Side-chain substitutions in a nanobody directed at a Microbulbifer DUF1330 protein

An aspartate projected from a helical surface of the target, a DUF1330 domain-containing protein from Microbulbifer, with a glutamate one turn away and a patch of hydrophobic side chains alongside. A nanobody (VHH) of 118 residues was modelled against this site and varied one mutant at a time, each made from the best design up to that point, the running best. All structures were computed rather than measured, so every effect on binding is a prediction.

The target sequence, possibly one domain of a longer protein, was: MIYLFMHAEVEDFNRWQEILTDFKPILNQMGATKTSIYQEIGSPNNITVIHEFPSKEKAEAFVNSSELHKARKKAGVIGAPRVWFTEKL

The starting nanobody sequence was: QVQLVESGGGLVQPGGSLRLSCVDSRSIVSESSMNWYRQAPGKERELVAALLHVGIIYYADSVKGRFTISRDNAKNTVYLQMRDLKPEDTAVYYCNLRNSRTGEDSPWGQGTQVTVSS

A model of the two together, with the target as the first chain:
């Protein structure tokens, strides 16, 4: 199981959340098995997301997908998100 | 509750075209993201195309370049235009609408059968 972490600041949390909600069928089709969303206490527009994937290959394909890049622009992600791949110990 | 009716399926030869329609009796197409799924016998239902409320479009790799999703808000209708159909496209096709705020999906309709014959 590969855990894909993303951290970003967003312009408006509600807009970002609505776009993620719409995107979940696409995310699932690309192989994500679970998504966890964390909002920073005291800084509600600072968001960390964890996507679980069965392989690094699927997680990389998702990260590089044009659909994700378009979604980030529409969702008002400020600057470049931090993205990294992990394994659970 | 949203009720969706799929239509436009049928029997076509390989290389043929069909346009599927999904009509929304409750007139919420303009406020929702729209998804087309298909399910072949013995297989899991798979997402084929999506049109998100903000205009992002997705196609499964197996249909890219052959299928086009669109909507006509005046008619409360979602379309899936299918071209260059192949035997592996044979399936029941379903549409659904997703509420962007709640994540609630419309109930599944009966679907419309597409058969690409020998």
């Amino acid at each position: 199981m590969i855990y894909l972490f993303m951290h970003a600041e967003v312009e408006d949390f509600n807009r970002w959340q609505e776009i993620l909600t719409d995107f979940k069928p696409i995310l699932n089709q690309m192989g994500a098995t679970k998504t966890s969303i964390y909002q920073e206490i005291g800084s509600p527009n600072n968001i960390t997301v964890i996507h679980e994937f069965p392989s690094k290959e699927k997680a990389e394909a998702f990260v590089n997908s044009s659909e994700l890049h378009k979604a980030r622009k529409k969702a008002g992600v400020i600057g470049a998100p931090r993205v990294w791949f992990t394994e659970k110990l | 509750q949203v009720q969706l009716v799929e239509s436009g399926g049928g029997l076509v030869q390989p290389g043929g075209s069909l346009r599927l329609s999904c009509v929304d009796s409750r007139s919420i197409v303009s406020e929702s993201s729209m998804n087309w799924y298909r399910q072949a016998p013995g297989k899991e239902r798979e997402l084929v195309a999506a049109l998100l409320h903000v205009g992002i479009i997705y196609y499964a790799d197996s249909v890219k370049g052959r299928f086009t999703i669109s909507r006509d808000n005046a008619k409360n209708t979602v379309y899936l235009q299918m071209r260059d159909l192949k035997p592996e496209d044979t399936a029941v096709y379903y549409c659904n609408l997703r509420n962007s705020r709640t994540g609630e999906d419309s109930p599944w309709g009966q679907g419309t059968q597409v058969t690409v014959s020998s």

Residues are numbered sequentially along each chain, without an antibody numbering scheme. In the starting complex, the target's Asp22 accepted hydrogen bonds from the binder's Ser33 in CDR1 and Ser100 in CDR3, and the target's Glu18 formed a salt bridge with Arg101 of CDR3. The binder's CDR2 and framework residue Leu47 covered a surface running from the target's Ile19, Phe23 and Ile26 to a second helical segment bearing Glu67, Lys70, Ala71 and Lys74.

For Ile57Thr, in the binder's CDR2, the prediction was improved binding. Both the isoleucine and the threonine only grazed the target's Glu67. Elsewhere, the binder's Arg98 came to rest against the target's Thr21, while its Leu52 lost contact with the target's Ile26. A small polar side chain may have suited this marginal position better than a hydrophobic one, although the contacts offered no clear explanation. The mutant became the running best.

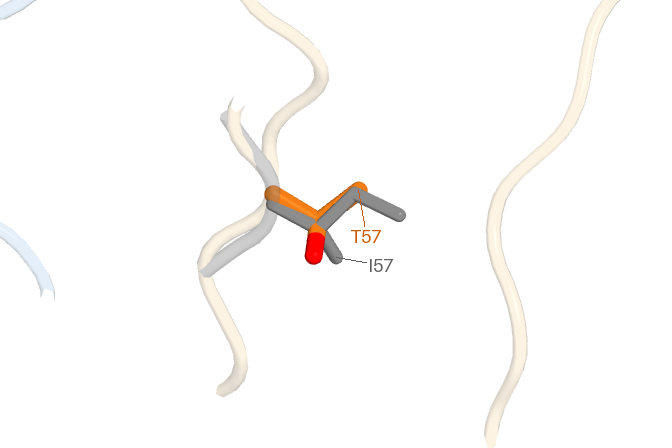
Ile57Thr, with the old side chain in gray and the new one in orange; target residues, blue in these close-ups, are too distant to be drawn here. These views use one predicted model apiece and draw its polar contacts as dashes; only those that persist from model to model count as bonds in the text.

The model indicated that Arg101Lys, in CDR3, left the interface with the target intact. Arginine had both leaned on the target's Glu18 and formed a salt bridge with it, whereas lysine kept only the packing. This particular ion pair therefore seemed to contribute little, as is common for charges exposed to water. Arg101 was retained.

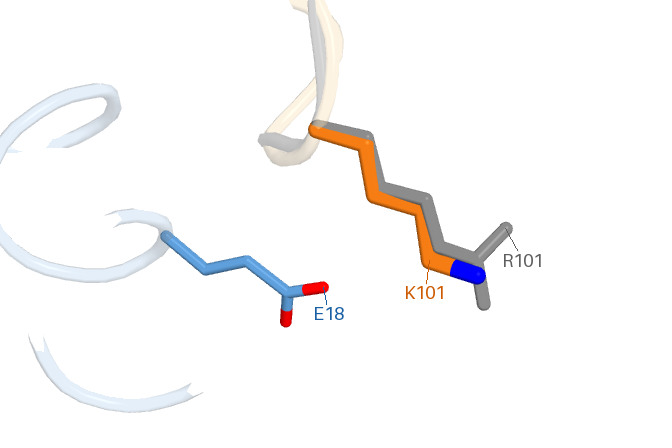
Arg101Lys beside the target's Glu18.

With the neighbouring substitution Ser100Asp, predicted affinity fell far below that of the running best. The serine hydroxyl had donated a hydrogen bond to the target's Asp22, and its replacement put one carboxylate close to another. The binder also lost a backbone hydrogen bond from His53 to that aspartate and the packing of Arg98 on the target's Thr21, although Leu52 regained the target's Ile26. Charge repulsion in place of a hydrogen bond was the likely cause, and the mutant was discarded.

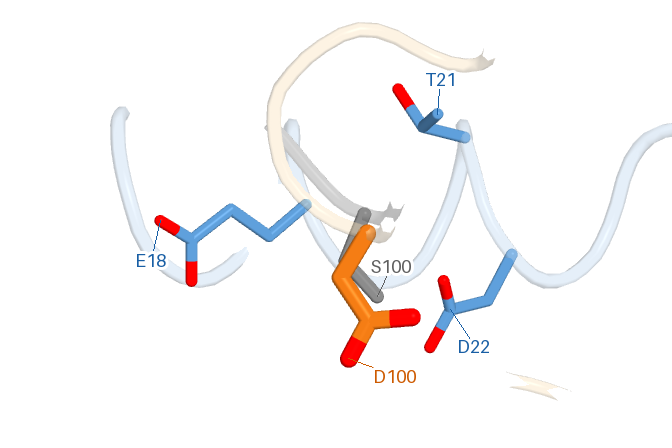
Ser100Asp with the target's Glu18, Thr21 and Asp22.

Ser33Asn, His53Val and Asn99Lys, one in each CDR, were evaluated together, and this binder was predicted to bind more weakly than the running best. Asn33 touched and hydrogen-bonded to the target's Asp22 as serine had done. Val53, however, lacked the backbone hydrogen bond that histidine had made to the same residue, and Lys99 made no stable contact where asparagine had brushed the target's Thr21. The binder's Arg98 again left Thr21, and its Leu52 returned to the target's Ile26. The loss could not be assigned to any one substitution, and none was kept.

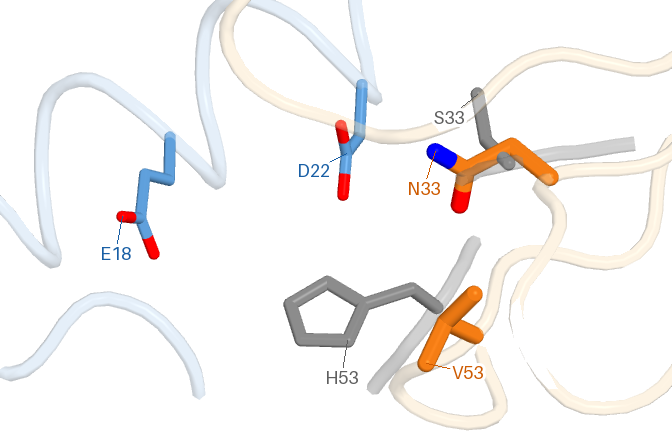
Ser33Asn and His53Val with the target's Glu18 and Asp22.

For the binder carrying Arg98Lys, in CDR3, computed association with the target was on par with the running best. Lysine lay against the target's Thr21 and Pro25 just as arginine had. Both residues have a long aliphatic stem, which probably mattered more here than the form of the charged tip. The running best was unchanged.

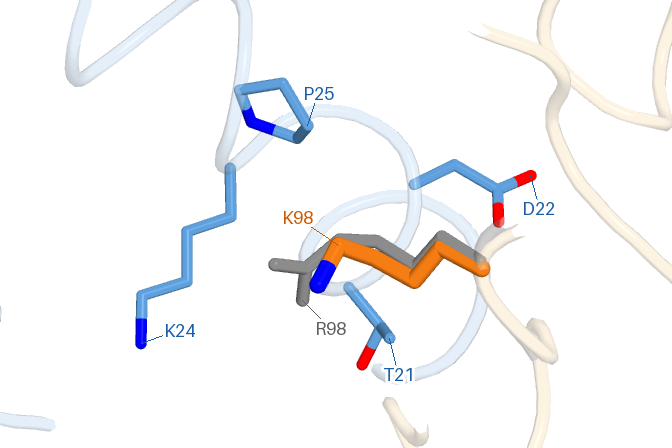
Arg98Lys with the target's Thr21, Asp22, Lys24 and Pro25.

The predicted result of Leu52Val, in CDR2, was poorer binding. Leucine had packed against the target's Asp22 and Phe23, but valine, one carbon shorter, reached only the aspartate. Withdrawing from the aromatic ring plausibly left this hydrophobic part of the site underfilled, and leucine was kept.

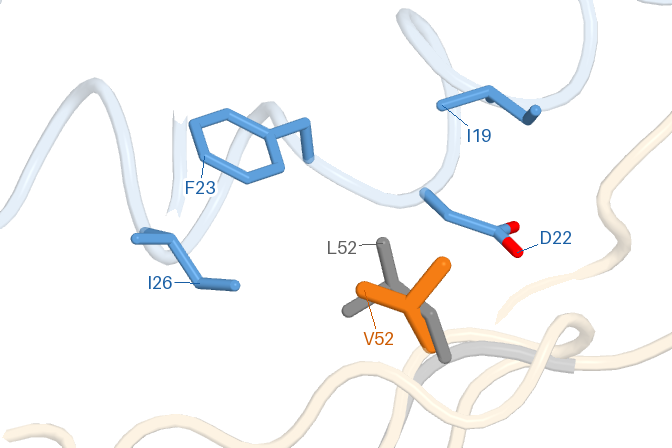
Leu52Val with the target's Ile19, Asp22, Phe23 and Ile26.

According to the model, His53Ala at the next position neither strengthened nor weakened the interface. The hydrogen bond to the target's Asp22 came from the binder's main chain and survived removal of the imidazole ring. The histidine side chain thus appeared to add little, but alanine offered no advantage and was not adopted.

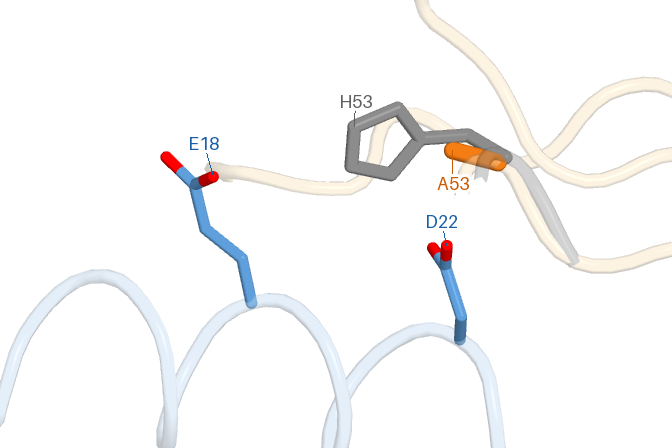
His53Ala with the target's Glu18 and Asp22.

Under Ser33Thr, in CDR1, expected affinity diminished relative to the running best. Threonine preserved both the hydrogen bond and the packing with the target's Asp22, but the backbone bond from the binder's His53 to that residue disappeared. The binder's Arg98 meanwhile exchanged its packing on the target's Thr21 for a hydrogen bond to that residue's backbone. The added methyl group may have crowded the arrangement around the aspartate, since the earlier mutant with the larger Asn33 had lost the same bond from position 53, albeit among other changes. Serine remained in place.

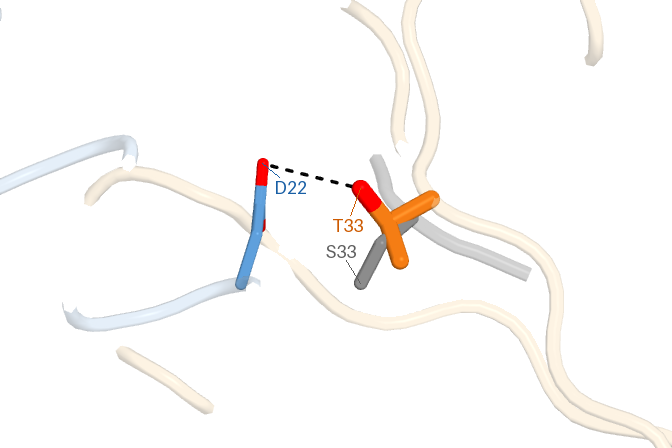
Ser33Thr beside the target's Asp22.

When Ser100His was evaluated, the binder was computed to hold the target more weakly than the running best did. The serine's hydrogen bond to the target's Asp22 gave way to glancing contacts with Glu18, Thr21 and Asp22. The binder's Ser33 also stopped packing on the aspartate, while Leu52 regained the target's Ile26 and Arg98 shifted from packing on Thr21 to bonding with its backbone. Histidine can donate a hydrogen bond, but its ring was presumably too bulky to do so from here. Like aspartate at this position, it was rejected.

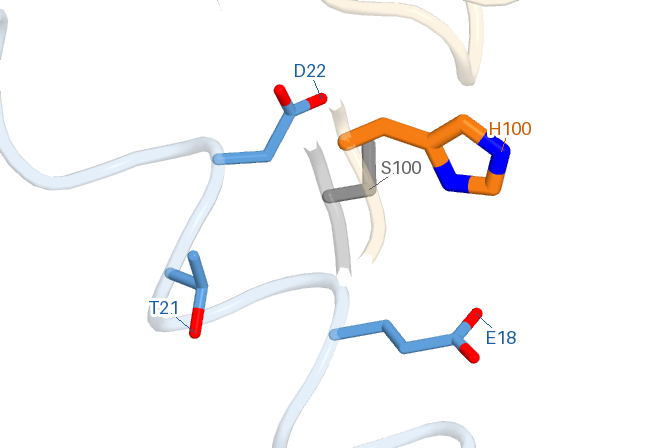
Ser100His with the target's Glu18, Thr21 and Asp22.

For the binder carrying His53Lys, modelled association with the target was favored over the running best. Lysine kept the backbone hydrogen bond to the target's Asp22 and added a salt bridge to its Glu18, against which the binder's Ser100 now also packed. Because alanine had merely matched histidine, the gain was most readily explained by a long, positively charged side chain reaching an acidic neighbour. This mutant became the running best.

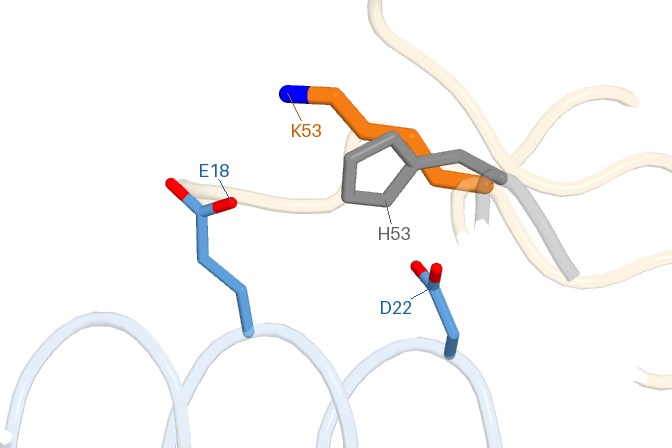
His53Lys with the target's Glu18 and Asp22.

For Met34Leu, in CDR1, the computed outcome was that binding was unaffected. Neither residue made a lasting contact with the target, consistent with a position that usually faces the nanobody core. The binder's Ser100 lost its packing on the target's Glu18 at no apparent cost. The substitution was not carried forward from this mutant.

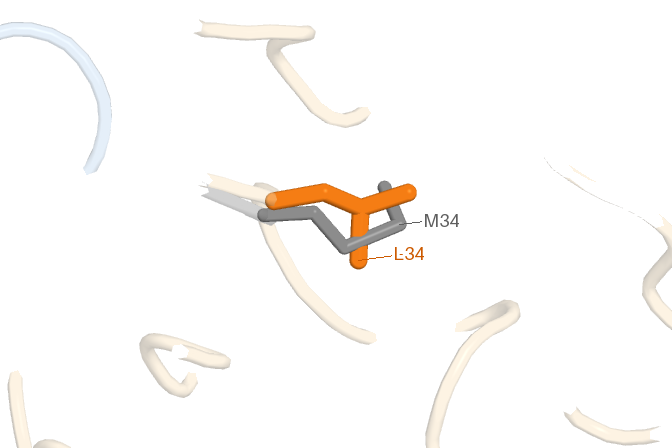
Met34Leu, with no target residue near enough to be drawn.

The model suggested that Ile28Ser, also in CDR1, preserved the strength of the interface. The position lay away from the target with either side chain, which probably explained why a hydrophobic residue could be exchanged for a small polar one without effect. Ile28 stayed.

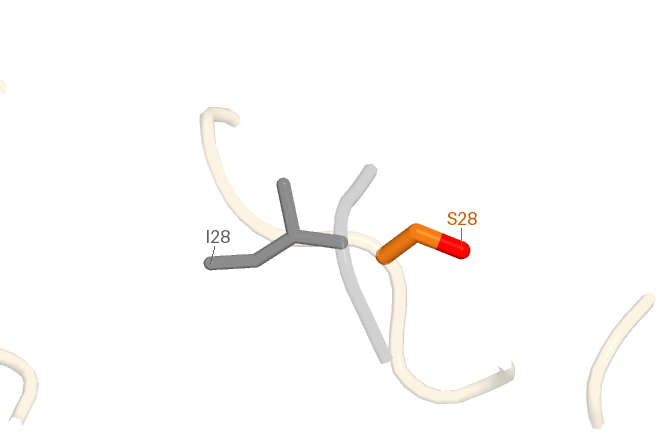
Ile28Ser, with no target residue within drawing range.

With Ser33Gly, Met34Leu and Ile56Val combined, predicted affinity improved over the running best. Gly33 gave up the serine's side-chain contacts with the target's Asp22 and hydrogen-bonded to it through the backbone. Leu34 remained out of contact. In CDR2, Val56 touched only the target's Lys70, whereas isoleucine had also reached Ala71 and Lys74, so the gain did not come from broader packing there. Met34Leu had been neutral alone, which pointed to the other two substitutions or to the combination. Glycine may have let the main chain settle against the aspartate, in keeping with the poorer showing of larger residues at that position, but no mutant isolated its effect. All three substitutions entered the running best.

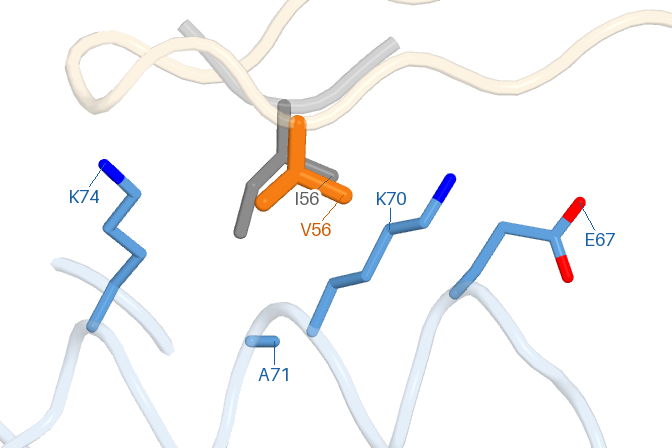
Ile56Val with the target's Glu67, Lys70, Ala71 and Lys74.

Leu52Tyr was evaluated on this background, and the binder was predicted to bind far more weakly than the running best. Leucine by then packed only on the target's Asp22, while tyrosine touched Ile19, Asp22, Phe23 and Ile26. The binder's Val56 also gained the target's Lys74, but its Tyr58 lost the target's Gln29. The wider contact did not account for the result, though a large ring with a polar hydroxyl may have fitted poorly in a confined, largely hydrophobic space. With valine apparently too short and tyrosine too large, leucine was retained.

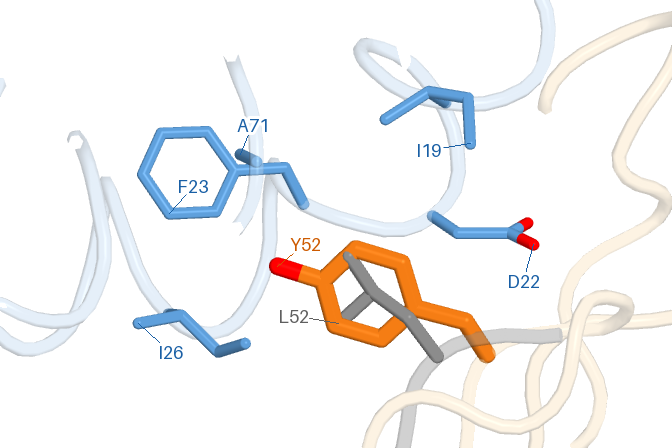
Leu52Tyr with the target's Ile19, Asp22, Phe23, Ile26 and Ala71.

For the binder carrying Lys53Arg, predicted association was comparable to that of the running best. Arginine reproduced both the salt bridge to the target's Glu18 and the backbone hydrogen bond to its Asp22. This supported the inference that the position rewarded positive charge with sufficient reach, in either form. Lysine was left in place.

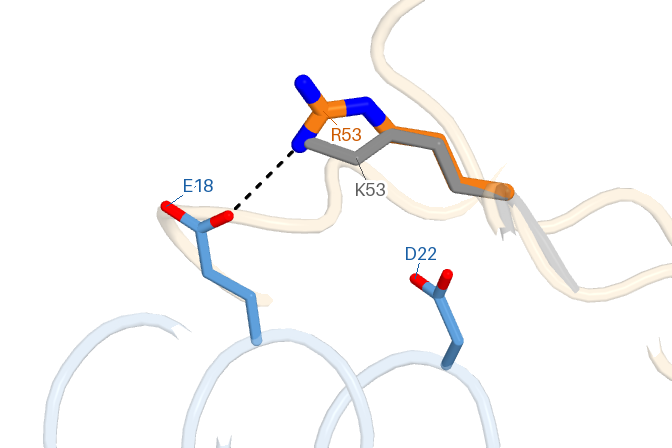
Lys53Arg with the target's Glu18 and Asp22.

Tyr58Asn, in CDR2, came out with poorer predicted binding. The tyrosine had spanned the target's Ile26, Gln29, Met30 and Glu67. Asparagine still touched Ile26 and Glu67 and gained a hydrogen bond to the latter, but no longer reached Gln29 or Met30. An exposed hydrogen bond, competing with water, seemed a poor exchange for the broad face of an aromatic ring, and tyrosine was kept.

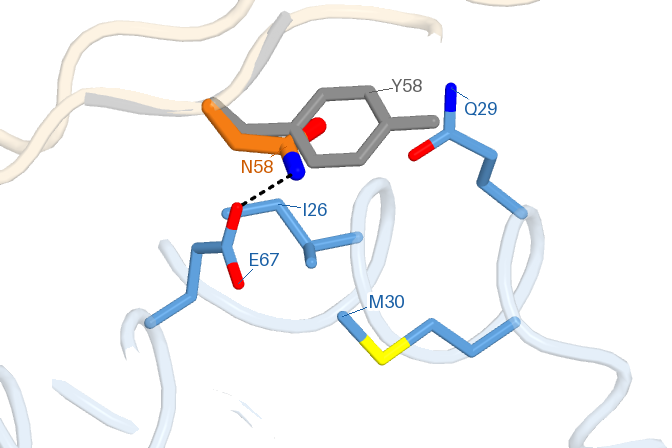
Tyr58Asn with the target's Ile26, Gln29, Met30 and Glu67.

The model indicated that Leu34Val, Val54Pro and Asn99Lys together greatly weakened the interface. The mutant could not be placed reliably on the target, so its contacts were unknown. Beforehand, the binder's Val54 had rested on the target's Ile19 and Lys74, Asn99 had skimmed the target's Thr21, and Leu34 had made no steady contact. Proline restricts the main chain and could have distorted CDR2 next to Lys53. However, Asn99Lys had also appeared in an earlier unfavorable combination, and valine might have altered the core beneath CDR1, so the cause remained unresolved. None of these substitutions was adopted.

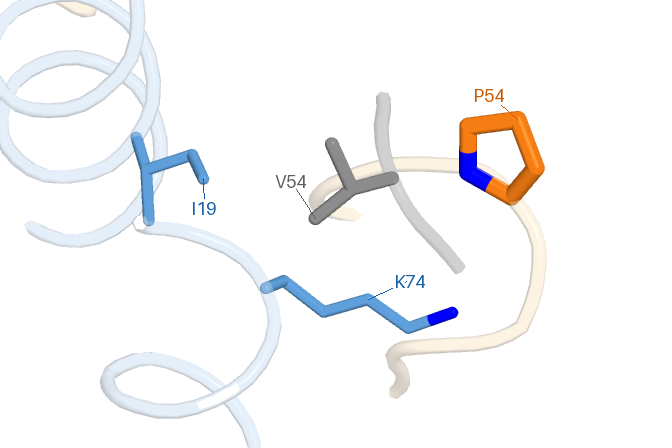
Val54Pro, with the mutant laid onto the earlier design's pose, beside the target's Ile19 and Lys74.

The best design overall carried Ser33Gly, Met34Leu, His53Lys, Ile56Val and Ile57Thr. It was predicted to bind far better than the starting nanobody, and its interface was modelled with confidence.

Its sequence was: QVQLVESGGGLVQPGGSLRLSCVDSRSIVSESGLNWYRQAPGKERELVAALLKVGVTYYADSVKGRFTISRDNAKNTVYLQMRDLKPEDTAVYYCNLRNSRTGEDSPWGQGTQVTVSS

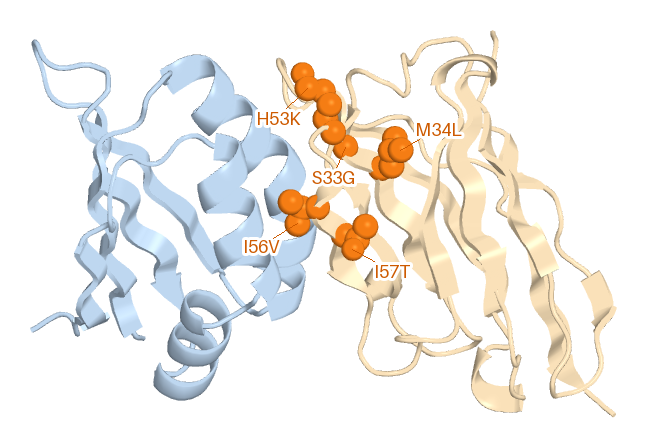
The whole final complex, with the target in pale blue, the binder in pale orange and the side chains that differ from the start as orange spheres.

Taken together, the predictions favored a binder that surrounded the target's Asp22 with compact hydrogen-bond donors, namely the Ser100 side chain and the backbone at positions 33 and 53. They favored lysine or arginine at binder position 53 to pair with the target's Glu18, and accepted either at position 98 to lie along the target's Thr21 and Pro25. Over the more hydrophobic surface, they favored a medium aliphatic residue at binder position 52 and the broad ring of Tyr58 across the target's Ile26, Gln29, Met30 and Glu67. The binder's Asn35, Leu47 and Ala50, which were never varied, covered the target's Pro25, Ile26 and Gln29 between them, and its Val54 and Val56 met the target's Ile19, Lys70 and Lys74. The predictions disfavored negative charge beside the target's Asp22, added bulk at binder positions 33 and 100, valine or tyrosine at 52, and a small polar residue at 58. Proline at 54 and lysine at 99 were suspect, but only on the evidence of combined mutants.